Scientist: The target is a DUF3168 domain-containing protein from Cryobacterium: MTAREQLVTALTAVIPRTWKLVPYQDNLDTLDRVTLVLKQSTISKAPAAPQGAHIVSYLLTLVTPETDAQKAELALDALVDELLFMLDGITWLTWDTATKVQFSDSNMAYDITVEALTRKAK

The starting binder is a nanobody, numbered sequentially along its chain: EVQLQASGGGFVQPGGSLRLSCAASGATSNVLLMGWFRQAPGKEREFVSAITGNRIPAHYYADSVKGRFTISRDNSKNTVYLQMNSLRAEDTATYYCAWYISSFSSGGKYYWGQGTQVTVSS

Computed backbone of the complex, before any changes:
Amino acid sequence: MTAREQLVTALTAVIPRTWKLVPYQDNLDTLDRVTLVLKQSTISKAPAAPQGAHIVSYLLTLVTPETDAQKAELALDALVDELLFMLDGITWLTWDTATKVQFSDSNMAYDITVEALTRKAK
Amino acid sequence: EVQLQASGGGFVQPGGSLRLSCAASGATSNVLLMGWFRQAPGKEREFVSAITGNRIPAHYYADSVKGRFTISRDNSKNTVYLQMNSLRAEDTATYYCAWYISSFSSGGKYYWGQGTQVTVSS
Repeated sequence: MTAREQLVTALTAVIPRTWKLVPYQDNLDTLDRVTLVLKQSTISKAPAAPQGAHIVSYLLTLVTPETDAQKAELALDALVDELLFMLDGITWLTWDTATKVQFSDSNMAYDITVEALTRKAK
Repeated sequence: EVQLQASGGGFVQPGGSLRLSCAASGATSNVLLMGWFRQAPGKEREFVSAITGNRIPAHYYADSVKGRFTISRDNSKNTVYLQMNSLRAEDTATYYCAWYISSFSSGGKYYWGQGTQVTVSS
């Protein structure tokens, strides 16, 4: 199981089924629900863990479909609080920062940097 | 800046026990991994044990220490412990603690403590 697959599996288990999970960076044509996009940044060797473990850096982008600026901001603050609580429950993951960003002309998002201790088969 | 202080080493008979401590100074909120390595003279440094920093921790052990060593943490004291039971001559080594701490500005970084000597001898 790849590091990305391990993280996607863990995220799928904790996020609401009403959210869309996009497991790689892609252009989104339609945004009709809360969407979580996963982008990989770096891979580093993790000498503190056995059996070929790696530390992998990801960017999670949490996007609201709401386009009204005030409604989007309020909804997004609640969504990110919920997401960060769920991330805190994943034993091999930590998050560093959550930063509000403009995802597109119409949609706001949070960018969340995470680091994962993942294992790969040799 | 984070500094690690390892302590608790000493001389012990085979079958005896020791408890190592690793205290961190400088507050940290993004610790992914806290662990122990050891190095005997003429050998490469090897992984011993690690515990993750998230709300619900995972515990990792080298095969050679499983069942004899227990890693734990006390977040209120920024301290990680290694309880070493049923010690054997081959456990003789300098034990180093290492913490992996995520950082937004520089990526994650390992911090290393000074070694503490463990000697198992009749």

What is the site like?

Colleague: It spans the target's helical residues L87 to G89, strand residues I55, T94 to T97, E115 and L117, and loop residues P47, A48, I90 to L93 and R119. All structures and binding effects here are computed, not measured. The starting nanobody has no reliable placement on the target.

Scientist: Does L32M/R55K in the binder reduce binding?

Colleague: Yes, it reduces predicted binding. CDR1 stays hydrophobic at position 32 and CDR2 stays positive at 55. Neither design docks convincingly, so contacts cannot explain the drop.

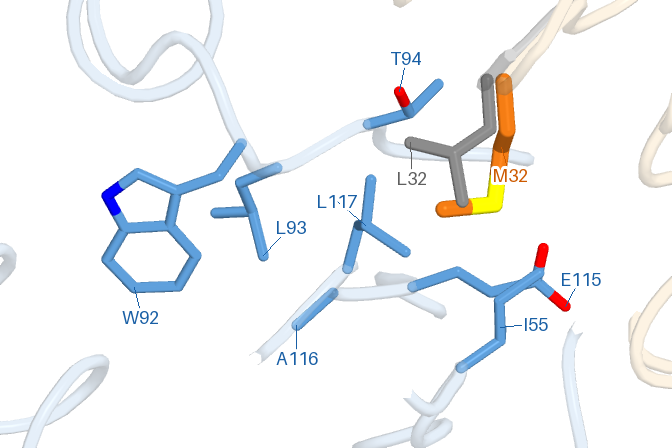
L32M near target T94, E115 and L117, with the old side chain gray, the new one orange and target residues blue. Here and below, any dashes link polar atoms that lie close in one sampled model; the text follows the consensus of the predictions, so the two can differ.

Scientist: Rate L32T/I56F/Y100S: helps, hurts, or neutral?

Colleague: Hurts, by prediction. CDR2 gains an aromatic ring while CDR1 and CDR3 get small hydroxyl side chains, but no dependable pose emerges. The start remains the parent sequence.

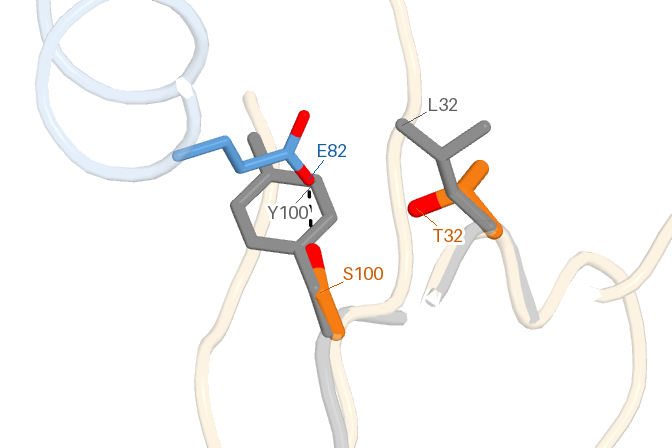
L32T and Y100S with target E82, the old binder overlaid on the new pose.

Scientist: Does I56N/Y100R/Y110T weaken or strengthen the association?

Colleague: It strengthens the modelled association and becomes the parent sequence. A pose emerges: in CDR3, R100 rests against target I55 and forms a salt bridge with target E115, while T110 grazes target P47 and A48. In CDR2, N56 meets target T91. The charge pair plausibly anchors the binder, though no edit is isolated.

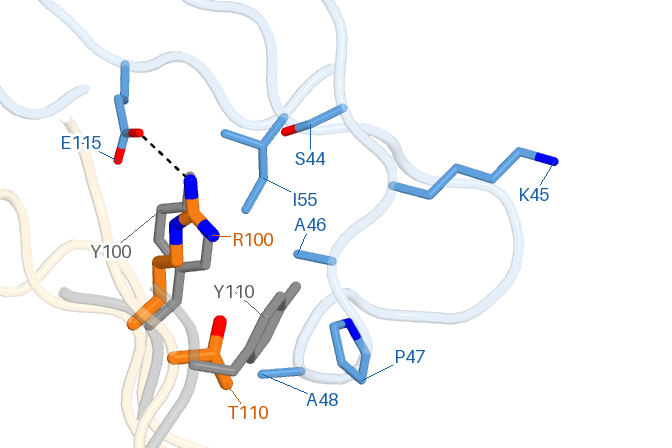
Y100R and Y110T near target P47, A48, I55 and E115.

Scientist: Does L33H/R100N/F104L reduce binding?

Colleague: Yes, predicted binding falls sharply, and the pose becomes uncertain. In the parent sequence, L33 lies against target A49 and L117, and the backbone of F104 hydrogen-bonds to target D96. Histidine makes a hydrophobic contact more polar, and asparagine cannot keep R100's salt bridge; either could contribute.

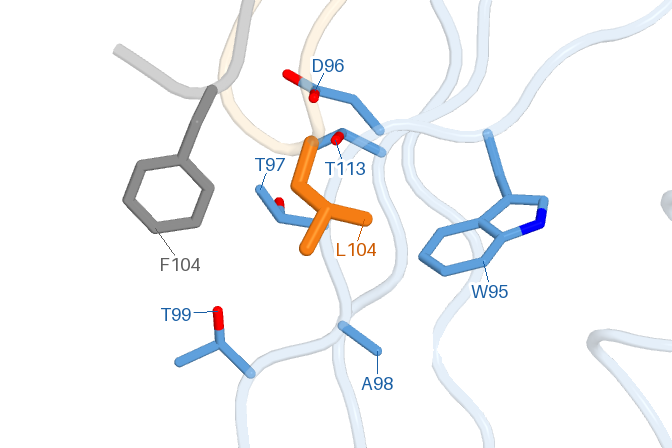
F104L overlaid on the earlier pose, near target D96, T97 and T113.

Scientist: Does T52S help, hurt, or do neither?

Colleague: It hurts badly in the prediction. T52 in CDR2 packs against target T91 and hydrogen-bonds to its backbone. Serine keeps the hydroxyl but yields no reliable pose, suggesting that threonine's methyl helps position it.

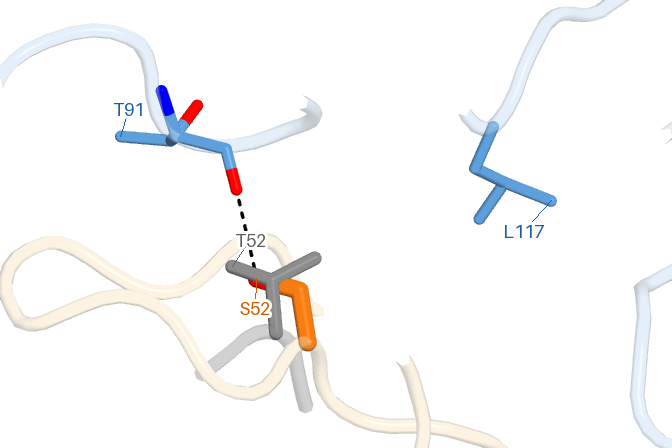
T52S near target T91 and L117.

Scientist: Does S102K weaken or strengthen the association?

Colleague: It greatly weakens the computed association. S102 in CDR3 hydrogen-bonds to target E115, whereas the lysine variant has no settled placement. Despite its complementary charge, lysine may be too long here.

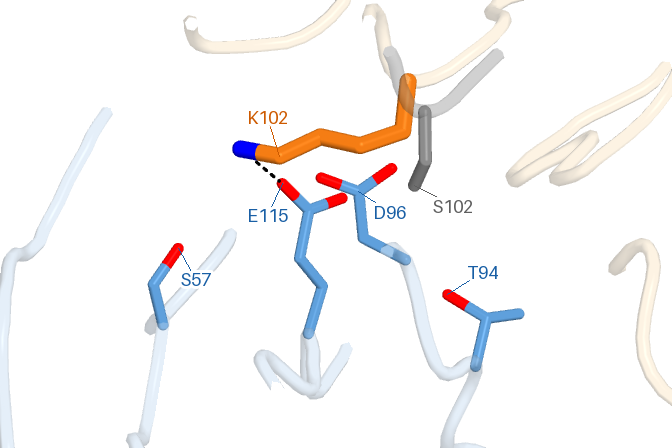
S102K near target D96 and E115.

Scientist: Does S102T/G108P reduce binding?

Colleague: Yes, a large loss is predicted, with no trustworthy pose. Threonine might crowd the bond from S102 to target E115. Proline might also distort CDR3 where flexible G108 skims that same glutamate.

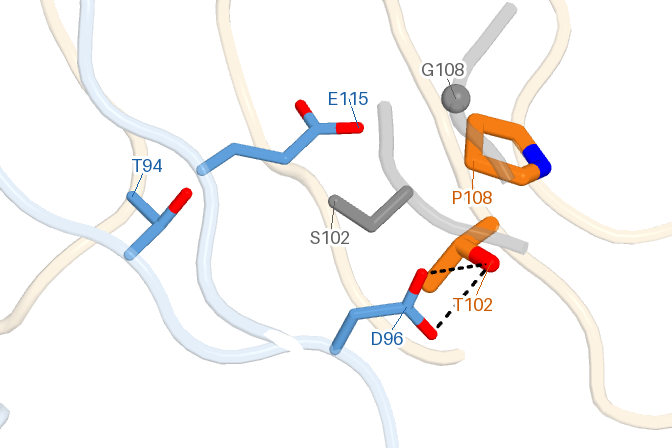
S102T and G108P near target T94, D96 and E115.

Scientist: Rate T52N: helps, hurts, or neutral?

Colleague: Helps greatly, by prediction, and the edit joins the parent sequence. N52 keeps the hydrogen bond to the backbone of target T91 but gives up the packing. Binder L32 shifts from target T94 to E115, while binder F37 and N54 gain contacts with target A49 and D88, respectively. Binder N30 loses a hydrogen bond to target D96, and binder Y60 leaves target P50. So threonine's methyl is dispensable: an amide, reaching farther than serine's hydroxyl, may let the interface settle differently.

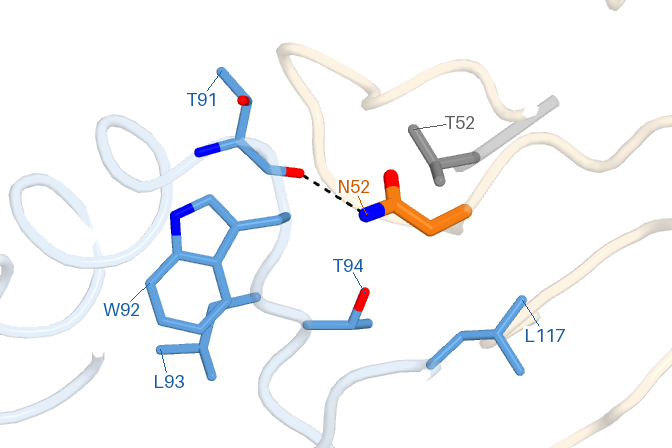
T52N near target T91 to T94 and L117.

Scientist: Does N56K weaken or strengthen the association?

Colleague: It severely weakens the predicted association. Binder N56 now hydrogen-bonds to the backbone of target D88, and with lysine the docking is unresolved. A short amide probably fits this backbone contact better than a long cation, even beside an acidic residue.

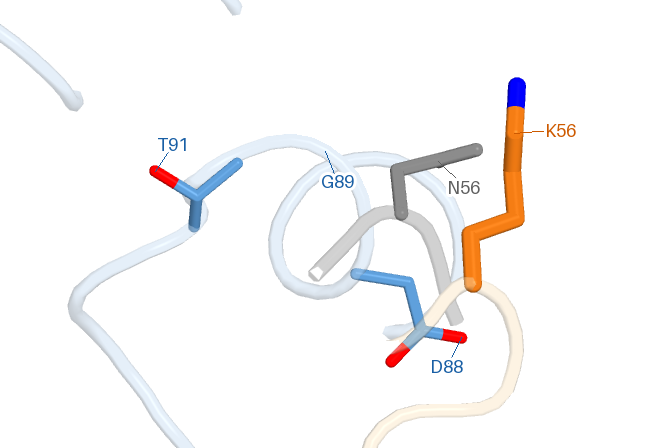
N56K near target D88, G89 and T91.

Scientist: Does T28I/T110F reduce binding?

Colleague: No, it increases predicted binding, and both edits enter the parent sequence. Binder T110 packs against target P47, while F110 also reaches target I55, a hydrophobic patch suited to a ring. Position 28 in CDR1 makes no lasting contact either way, so F110 is the likelier contributor, though it is not tested alone.

Elsewhere, binder N30 and F47 gain hydrogen bonds to the target backbone at D96 and A48, respectively, and binder Y60 meets target L117. Packing is lost between binder F37 and target A49, and between binder W112 and target A48.

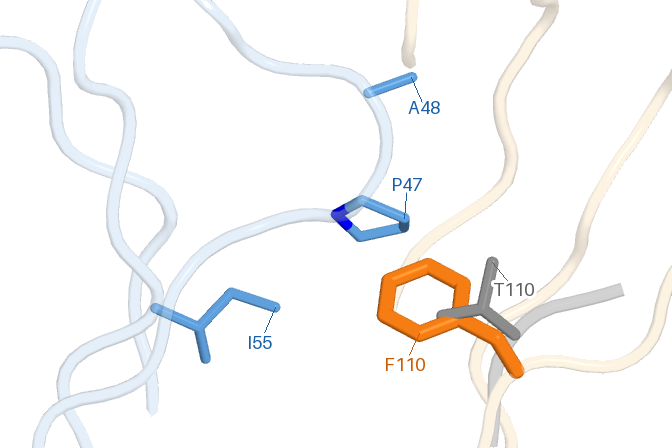
T110F near target P47, A48 and I55.

Scientist: How does N30T/L32Y rate: helpful, harmful, or neutral?

Colleague: Very harmful in the model, leaving no clear pose. In CDR1, N30 bonds to the backbone of target W95 and D96, and L32 sits against target D96 and E115. Threonine may fall short of those bonds, or tyrosine may be too bulky.

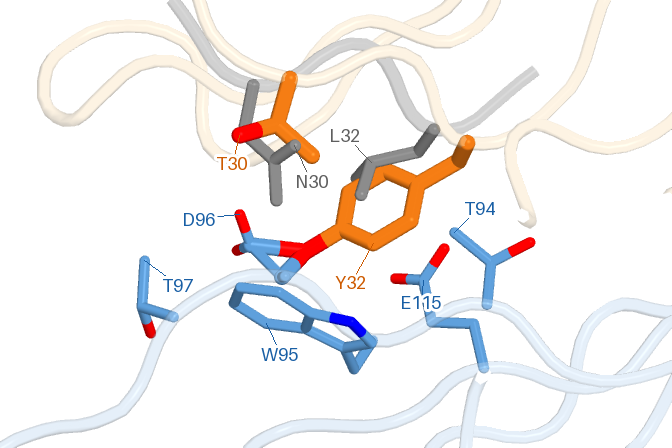
N30T and L32Y near target W95, D96 and E115.

Scientist: Does V31H/G53T weaken or strengthen the association?

Colleague: It weakens the modelled association considerably. Binder V31 and G53 both brush target T94; T53 still does, but H31 has no persistent contact. Binder N52 and F104 gain packing against target T94 and T113, respectively. However, binder N30 and N56 lose their bonds to the target backbone at D96 and D88, and R100 loses packing against target E115. The added bulk may displace the loops.

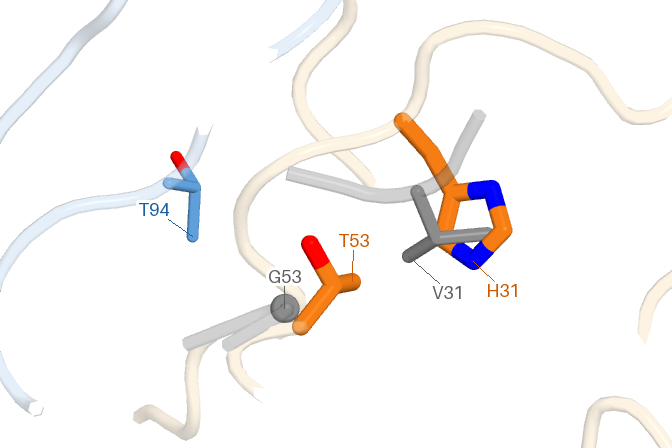
V31H and G53T with target T94.

Scientist: Does G53A/R55T/P57I reduce binding?

Colleague: Yes, expected binding drops steeply, and the placement is uncertain. In the parent sequence, R55 leans on target D88, while G53 and P57 lightly touch target T94 and T91. Replacing glycine and proline could reshape CDR2, and threonine removes a positive charge beside an acid.

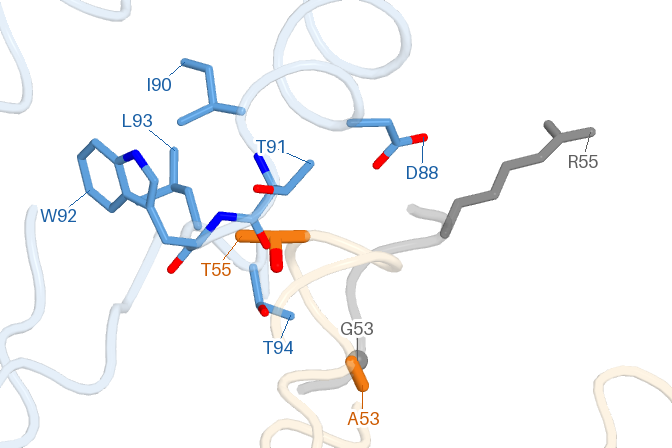
G53A and R55T overlaid on the earlier pose, near target D88, T91 and T94.

Scientist: Rate R100D/G107Q: helps, hurts, or neutral?

Colleague: Hurts greatly, by prediction, with no dependable pose. Aspartate puts a negative charge where R100 pairs with target E115 and covers target I55, so repulsion is plausible. Losing the flexibility of G107, which grazes target D96, could also matter.

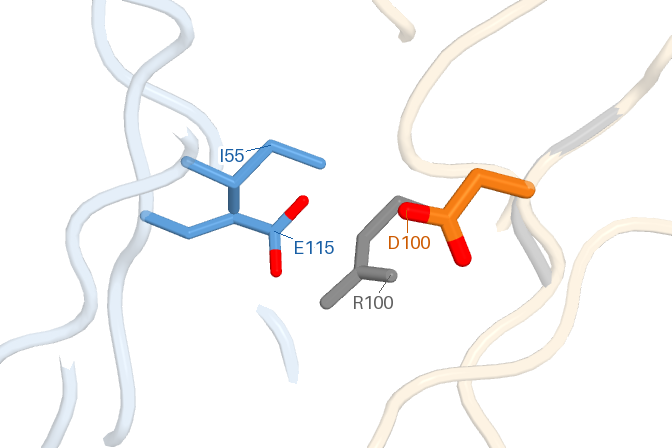
R100D overlaid on the earlier pose, near target I55 and E115.

Scientist: Does N30Y/N54H weaken or strengthen the association?

Colleague: It weakens the predicted association by a wide margin. Binder Y30 only skims target D96, losing asparagine's bonds to the backbone. Binder N54 bonds to the target backbone at D88, I90 and L93; H54 trades L93 for L87 and keeps the packing against D88 and T91. Binder N56 also loses its bond to target D88. The lost hydrogen bonds may explain the decline.

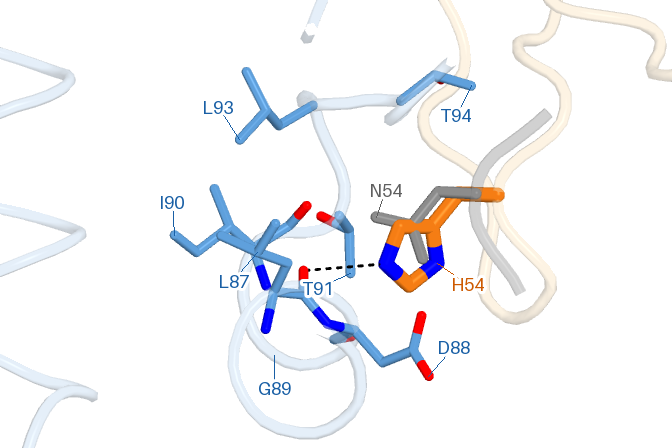
N54H near target L87, D88, I90, T91 and L93.

Scientist: Which design is best overall?

Colleague: The one carrying T28I/T52N/I56N/Y100R/Y110F, which has a confidently modelled interface and far better predicted binding than the start: EVQLQASGGGFVQPGGSLRLSCAASGAISNVLLMGWFRQAPGKEREFVSAINGNRNPAHYYADSVKGRFTISRDNSKNTVYLQMNSLRAEDTATYYCAWRISSFSSGGKFYWGQGTQVTVSS

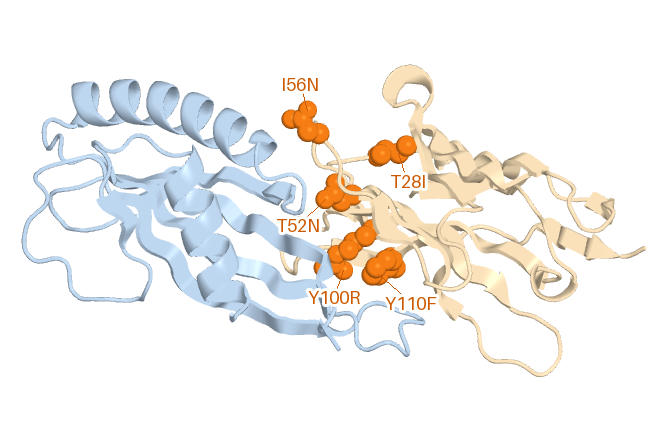
The final complex, with the target pale blue, the binder pale orange and side chains that differ from the start as orange spheres.

Scientist: What does this target want from a binder?

Colleague: The predictions favor compact amides that bond to its exposed backbone: binder N30 at target W95 and D96, and binder N52, N54 and N56 along target D88 to L93. They favor arginine at binder position 100 against target E115 and I55, a small hydroxyl at 102, now bonded to target D96, and probably phenylalanine at 110 over target P47 and I55. The binder's framework adds support, with F37, R45, F47 and W112 around target P47 and A48, and Y60 on target L117.

They disfavor serine at binder position 52 and lysine at 56 or 102, so a nearby acid alone does not justify a positive charge. Variants that replace binder R100, N30 or G53 also fare poorly, although each carries other edits that could share the blame.